The binder covered a broad, largely acidic surface of a DUF3013 family protein from Enterococcus. Its first strand paired with an exposed strand edge of the target, its first helix lay against a target helix, and its N-terminal tail reached across a hydrophobic patch bordered by carboxylates.

Target sequence: MKTNMLTYLDEALTKKIPDYDVALDWDTKNHTIEIILRLFAENKEKLAIDDAAGVESEEEIIEFEDGILLFNPQKSKFAEDDYLAVLPYEGKKGMSKAMLDGLVDYLKDVLDKGQSDLLDFLTDESAAVFELTFDNDVLFALMNSYKTKDGDNYIPYPAY

Starting binder: RVLLRNRRGRDRSEDARPFRRIFRFRLERGADKEEALEVLRQLLGGAERFIFQDEDGNRRIVDREDATDEEIEEAFREFYDEMNQ

Predicted complex (target, then binder):
Amino acid sequence: MKTNMLTYLDEALTKKIPDYDVALDWDTKNHTIEIILRLFAENKEKLAIDDAAGVESEEEIIEFEDGILLFNPQKSKFAEDDYLAVLPYEGKKGMSKAMLDGLVDYLKDVLDKGQSDLLDFLTDESAAVFELTFDNDVLFALMNSYKTKDGDNYIPYPAY
Amino acid sequence: RVLLRNRRGRDRSEDARPFRRIFRFRLERGADKEEALEVLRQLLGGAERFIFQDEDGNRRIVDREDATDEEIEEAFREFYDEMNQ
């Protein structure tokens, strides 16, 4: 069985992040894989909350979605501001196993903090803005911790 | 109050029911059908919902609880064929 970035992420996310809703989006034309992070919280106060496009809602359940884009620097086109983070992969060679392992570990922490921050945002009348926090330095430290286990091994990009 | 960079998915049901794992495949006309299908087959064990989307935004949604692996593959083939007419 041939492992690729999608199947590797699917297995790692299932094992390490079973409590959160995480989607994988493969855009074959743009040569991207997006890891889509989803958080839910009850809006007990029915606060009017704007999304990023300025659309106001008073939904009973707040749904928040953001993403990490894995992109091909030679083929992909995107606006960085659309994503929580953007990370390059190396064409057909894909992405290092250490980076993928570090990323999945870090995303659990991002989601745990994000879920807590979302609840605080909904209960603190002074809170004006919610967003996820993603620190590249923390990610690279986790990636480096995996280099001993994973070496220089790469996980290839899927066929397209 | 603002949810910064909230990009709500367009593929959600109105009841906002969470799905643990969703795979969305965005397909271009002319993509190699058999290579894309082979990747789909490798992912059939993981996802609860599969979404196939073309360049015009048309979607086909298949929930794992409602379909066998063979039915998911058939839905992909039908969607791909319609996309490339």
């Amino acid at each position: 069985m041939k492992t690729n970035m999608l199947t590797y992420l699917d297995e790692a996310l299932t094992k390490k992040i079973p409590d959160y809703d995480v989607a994988l989006d493969w855009d074959t034309k743009n040569h991207t894989i997006e890891i889509i992070l989803r958080l839910f919280a009850e809006n007990k106060e029915k606060l009017a909350i704007d999304d990023a496009a300025g659309v106001e809602s008073e939904e009973e359940i707040i749904e928040f979605e953001d993403g990490i884009l894995l992109f091909n620097p030679q083929k992909s086109k995107f606006a960085e501001d659309d994503y929580l983070a953007v990370l390059p992969y190396e064409g057909k060679k894909g992405m290092s196993k250490a980076m993928l392992d570090g990323l999945v570990d870090y995303l659990k922490d991002v989601l745990d903090k994000g879920q807590s921050d979302l609840l605080d945002f909904l209960t603190d009348e002074s809170a004006a803005v919610f967003e996820l926090t993603f620190d590249n330095d923390v990610l690279f430290a986790l990636m480096n911790s995996y280099k001993t286990k994973d070496g220089d091994n790469y996980i290839p990009y899927p066929a397209y | 109050r603002v949810l910064l960079r909230n990009r709500r998915g367009r593929d959600r049901s109105e009841d906002a029911r969470p799905f643990r794992r969703i795979f969305r495949f965005r397909l271009e006309r002319g993509a190699d059908k058999e290579e894309a299908l082979e990747v789909l087959r490798q992912l059939l064990g993981g996802a609860e919902r599969f979404i196939f989307q073309d360049e015009d935004g048309n979607r086909r949604i298949v929930d794992r609880e409602d379909a066998t692996d063979e039915e998911i593959e058939e839905a992909f083939r039908e969607f791909y064929d319609e996309m490339n007419q």

Every structure and outcome here came from computer prediction and an assessment of the modelled interface, not from measurement.

## Design 1: R7→K and G9→H

In the binder's tail, R7 rested on target D82 and Y83, while G9 grazed target E65. Together, R7→K and G9→H were predicted to be harmless but no improvement, so the starting binder remained the best design so far. K7 kept both neighbours and added a salt bridge to target E34 and a hydrogen bond to the D82 backbone, without evident benefit. H9 stayed peripheral.

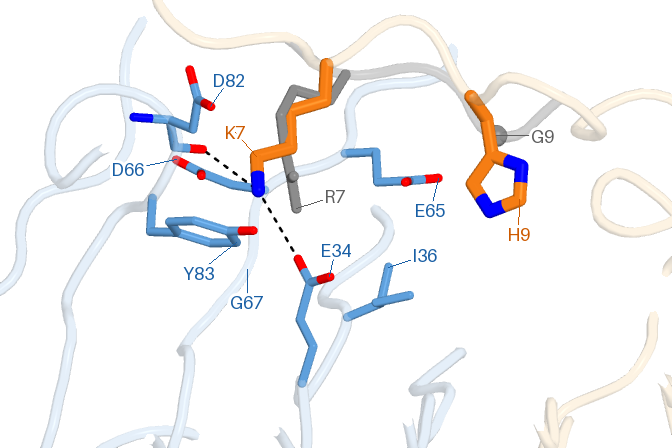
R7→K and G9→H near target E34, E65, D82 and Y83, with old side chains gray, new ones orange and target residues blue. In every panel, a dashed line is a polar contact in that particular model; only those that persist from model to model count as bonds in the text.

## Design 2: R26→I

Binder R26 formed salt bridges with target D25 and D27, and its backbone bonded to target W26 and T28. With R26→I, predicted affinity fell sharply. The binder could no longer be placed reliably. Isoleucine suits a strand, so the likelier problem was losing a positive charge opposite the aspartates.

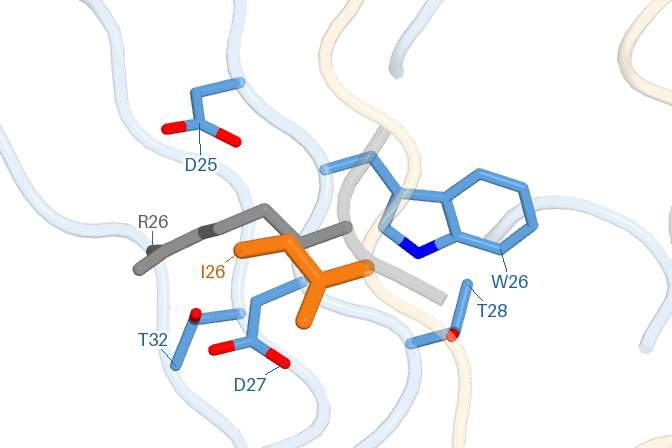
R26→I beside target D25, W26, D27 and T28.

## Design 3: L43→R

L43, on the binder's first helix, sat against target L6, T7 and D10. The calculation strongly disfavored L43→R and gave no dependable arrangement of the complex. Although arginine might have paired with D10, this contact between helices probably needed a compact, nonpolar side chain.

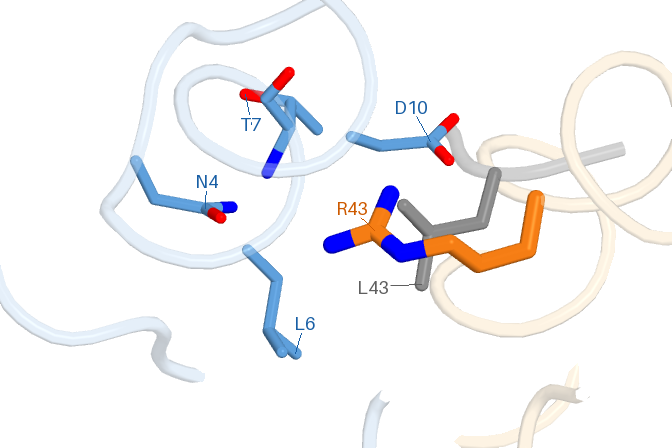
L43→R with target N4, L6, T7 and D10.

## Design 4: R8→Y

R8→Y replaced a tail residue that only brushed target E65. Predicted affinity held about level, and the edit was not kept. The tyrosine lay against E65 and hydrogen-bonded to target E34, but these contacts apparently added little.

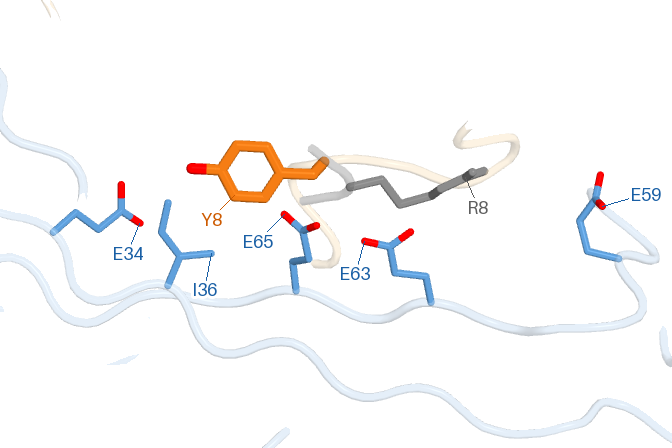
R8→Y near target E34, E63 and E65.

## Design 5: G9→A and R26→A

G9→A added a methyl group near target E65, while R26→A removed the side chain bridging target D25 and D27. The pair was predicted to be very harmful, and no trustworthy binding geometry emerged. Given the isoleucine result, loss of R26 was the likelier cause, though this design did not isolate it.

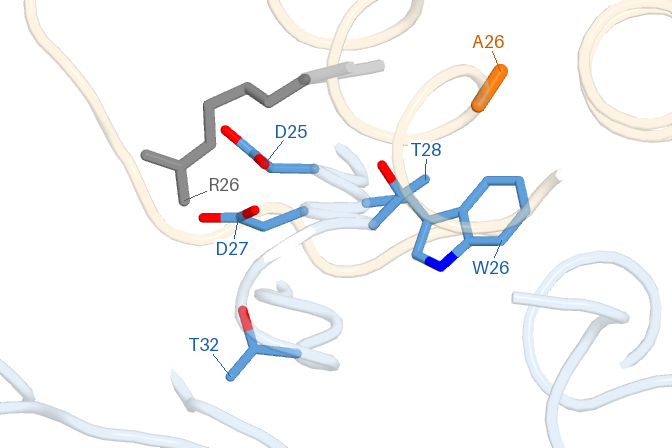
R26→A near target D25 and D27, with the variant laid onto the earlier design's pose.

## Design 6: R7→W

R7→W put a large aromatic ring where arginine had met target D82 and Y83. The calculation showed no real preference, and arginine stayed. Tryptophan retained only the D82 contact, suggesting that positive charge was dispensable here.

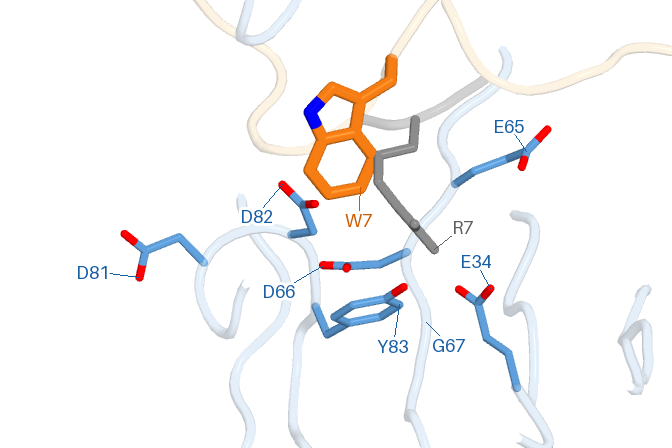
R7→W beside target D81, D82 and Y83.

## Design 7: R1→F and F23→L

Binder R1 lay against target L47 and F121 and hydrogen-bonded to the target backbone at D50, F121, D124 and A127. Binder F23 touched target L24. Predicted affinity fell with R1→F and F23→L. F1 merely skimmed target V129, and L23 scarcely reached L24. Phenylalanine cannot donate arginine's side-chain hydrogen bonds, and leucine fills less space than phenylalanine, so either edit could have been responsible.

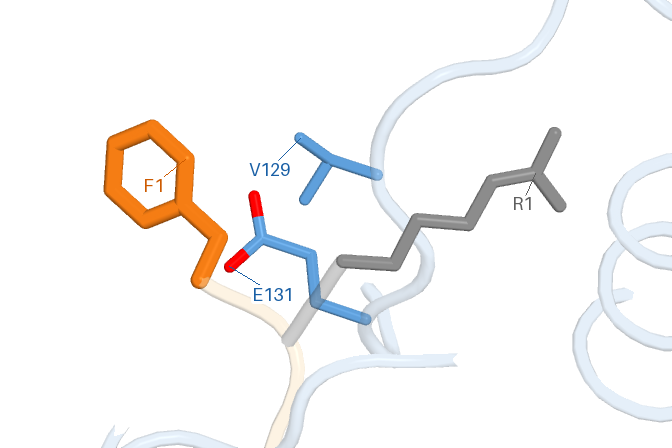
R1→F near target V129 and E131, with the old binder laid onto the new pose.

## Design 8: P18→H and R26→H

P18→H changed a loop residue resting on target F40, and R26→H replaced the partner of target D25 and D27. This combination was disfavored by the calculation. H18 still met F40, while H26 hydrogen-bonded to D25 and kept much of the strand pairing, but the salt bridges were gone. Mostly neutral histidine was plausibly only a partial substitute for arginine, although losing the proline may also have mattered.

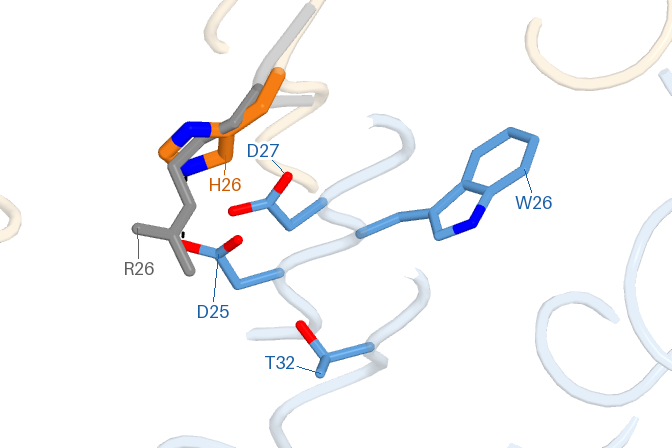
R26→H with target D25, W26 and D27.

## Design 9: R20→Y and R21→G

Binder R20 touched target D19 and formed a salt bridge with D21. Binder R21, which began the first strand, engaged target D10, L13 and T14. R20→Y with R21→G sent predicted affinity steeply down, leaving the binder's position uncertain. Lost charge pairing and a flexible glycine at the strand's entrance could both have contributed.

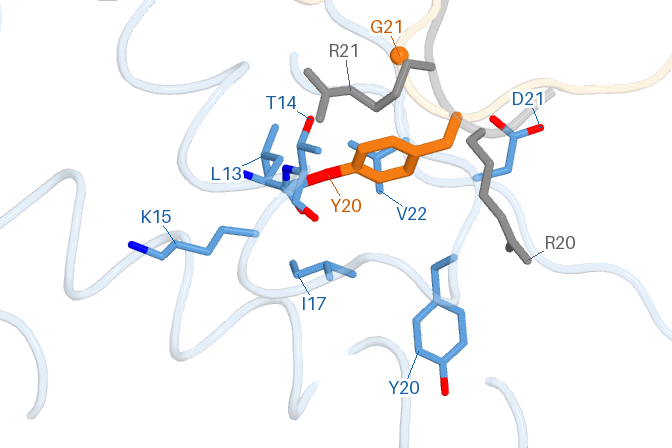
R20→Y and R21→G among target L13, T14, D21 and V22.

## Design 10: V2→Y and R7→Y

Binder V2 made backbone hydrogen bonds with target A128 and F130, and binder R7 leaned on target D82 and Y83. V2→Y with R7→Y was predicted to be roughly neutral, and neither was retained. Y2 met target A52 instead, and Y7 had no consistent partner. The tail seemed able to rearrange at little cost.

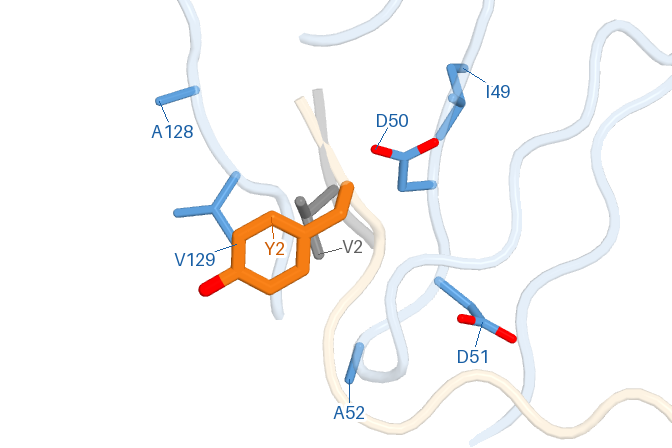
V2→Y near target D50, A52 and A128.

## Design 11: R5→W and F25→V

Binder R5 formed salt bridges with target D66 and E131 and touched Y83 and L84, while binder F25 lay against target W26. The calculation disfavored R5→W combined with F25→V. W5 moved to target I49, D51 and I62, and V25 stayed on W26. The lost salt bridges offered a reasonable explanation, but a cost from the smaller valine could not be excluded.

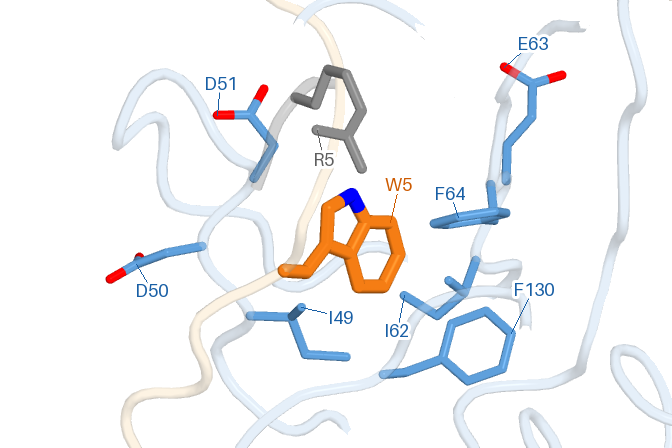
R5→W near target I49, D51 and I62, with the old binder laid onto the new pose.

## Design 12: L27→P

L27, in the loop just after the binder's first strand, made only glancing contact with target T28. Predicted affinity rose with L27→P, making this the best design so far. Proline itself hardly touched target T28 and Y160, so its contacts did not explain the gain; it may have stiffened the strand's exit. The distant tail also shifted, bringing binder L3 against target D51 and binder L4 against target I62 and F121.

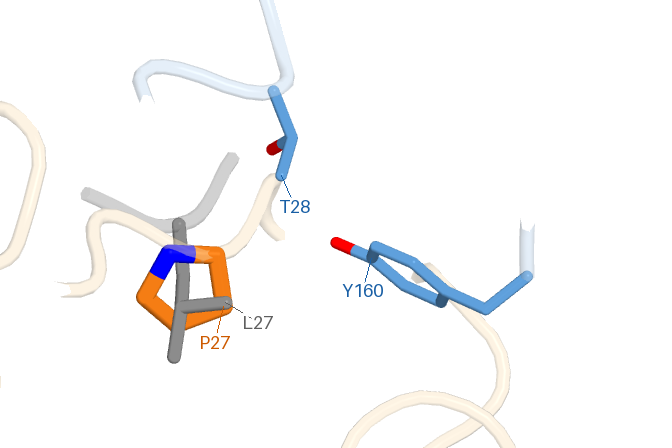
L27→P beside target T28 and Y160.

## Design 13: F25→L

With P27 in place, binder F25 touched target W26, T28 and Y160. F25→L was favored by the calculation and carried forward. Leucine kept only W26, while in the binder's helix V39 gained contact with target P158 and A36 lost contact with target Y160. A somewhat smaller hydrophobic residue may have let strand and helix settle more comfortably on the target.

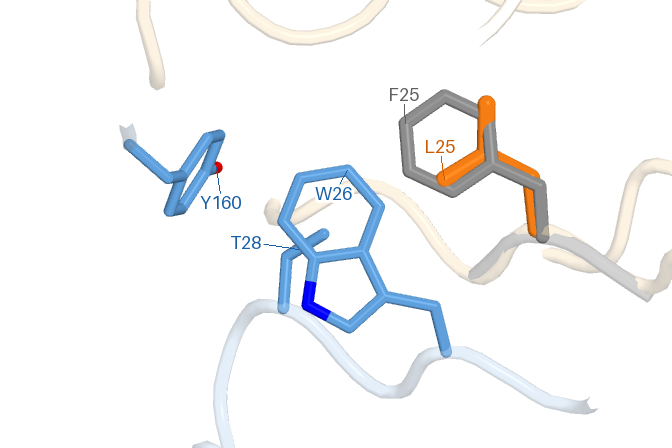
F25→L with target W26, T28 and Y160.

## Design 14: A16→L and Q42→E

Binder A16 lay at the fringe of target R38, F40 and E63, and binder Q42 hydrogen-bonded to target N4. A16→L with Q42→E was predicted to be harmful relative to design 13. L16 reached R38, while E42 exchanged the N4 bond for contacts with target K2 and T7. Losing that bond, or adding negative charge against an acidic protein, may have hurt, though the edits were not tested separately.

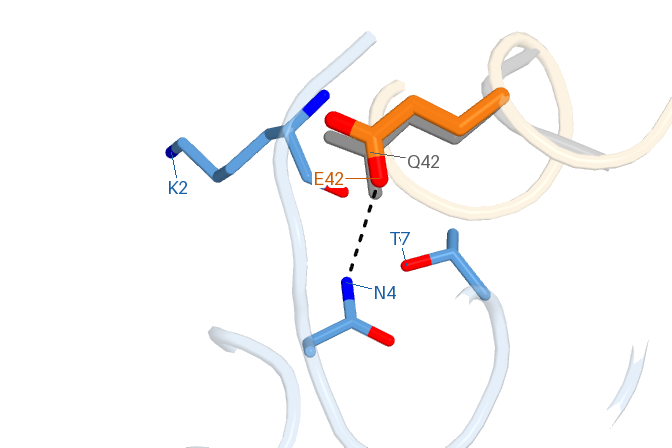
Q42→E near target K2, N4 and T7.

## Design 15: V2→L

In the best design so far, the shifted tail placed V2 against target I49 and F121, with its backbone bonded to target D50. V2→L left predicted affinity essentially unchanged and was not adopted. Leucine preserved those contacts and also reached target L47 and A128, so valine apparently covered enough of this hydrophobic patch already.

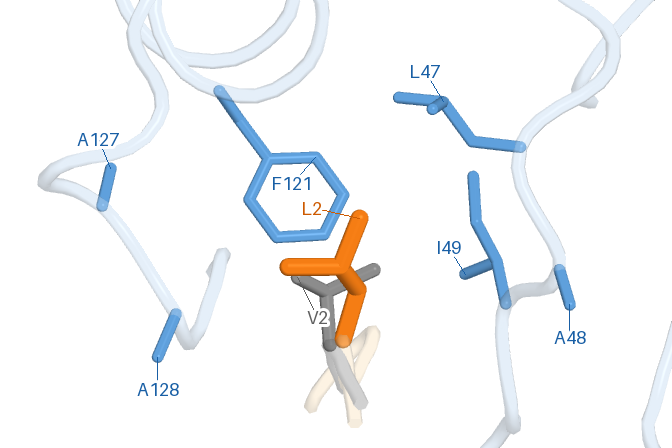
V2→L among target L47, I49, F121 and A128.

## Design 16: D15→R and D32→N

Binder D15 only just reached target R38, and binder D32 had no lasting partner. D15→R and D32→N together were predicted to be helpful, giving a new best design so far. R15 made no persistent contact, but N32 settled against target Y160, which also gained a hydrogen bond from binder E28. Either this loop contact or a more positive overall charge facing the acidic target could explain the gain, and neither edit could be credited alone.

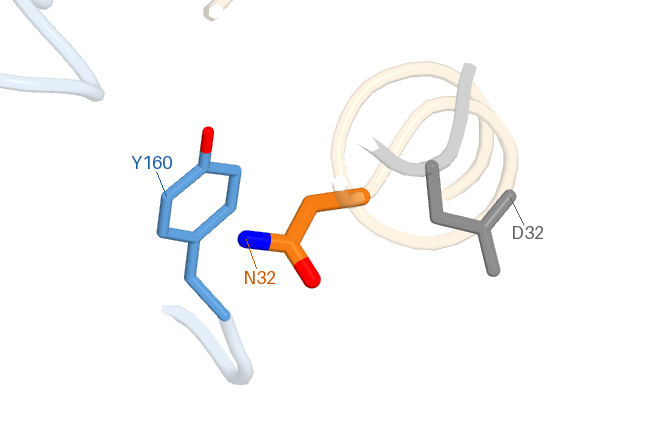
D32→N beside target Y160.

## Design 17: G46→S

G46, in the binder's first helix, sat at the edge of contact with target D10. The calculation rated G46→S about even with design 16, so glycine stayed. Serine hydrogen-bonded to D10, but such a bond may do little more than replace one with water.

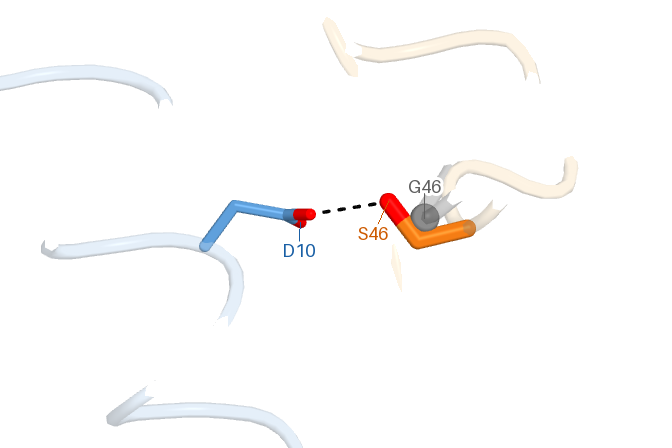
G46→S beside target D10.

## Design 18: E14→L and R20→K

Binder E14 had no regular contact, and binder R20 by now held only a backbone bond to target V22. With E14→L and R20→K, predicted affinity fell. L14 met target I36 and R38, and K20 added a salt bridge to target D21, so the local contacts did not explain the decline. Losses elsewhere may have counted: binder N6 released the backbone of target E63, and binder N32 left target Y160.

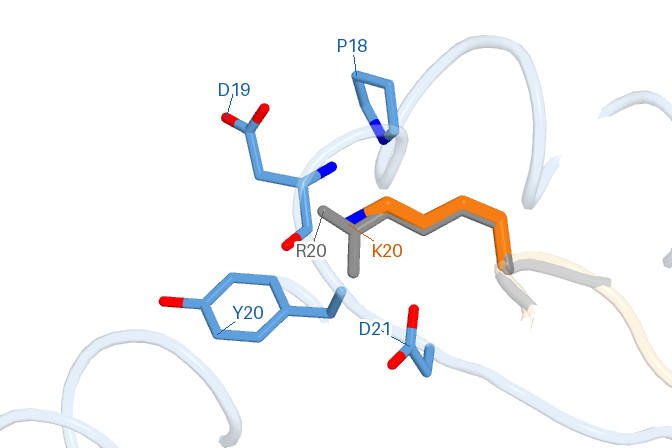
R20→K near target P18, D19, Y20 and D21.

## The binder and its interface

Design 16 was the best overall, carrying L27→P, F25→L, D15→R and D32→N. The calculation favored it strongly over the start, and its interface was confidently modelled.

Final binder: RVLLRNRRGRDRSERARPFRRIFRLRPERGANKEEALEVLRQLLGGAERFIFQDEDGNRRIVDREDATDEEIEEAFREFYDEMNQ

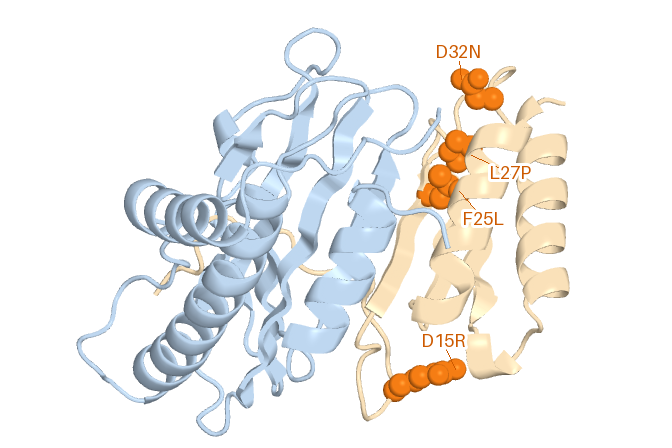
The final complex, with the target pale blue, the binder pale orange and side chains that differ from the start as orange spheres.

The predictions favored a binder whose residues 20 to 26 paired, backbone to backbone, along target V22 to T28. The clearest side-chain preferences were arginine at binder position 26, facing target D25 and D27, and nonpolar leucine at 43, against the target helix. Leucine was preferred to phenylalanine at binder 25, beside target W26, and proline to leucine at 27.

Paired edits gave less direct support for arginines at binder 1, 5 and 21, phenylalanine at 23, glutamine at 42, and arginine and asparagine in place of the aspartates at 15 and 32. Tail positions 2, 7 and 8 tolerated the substitutions tried, but extra contacts there brought no predicted gain. Above all, the predictions argued against removing the positive charges along the paired strand or putting arginine into the contact between the helices.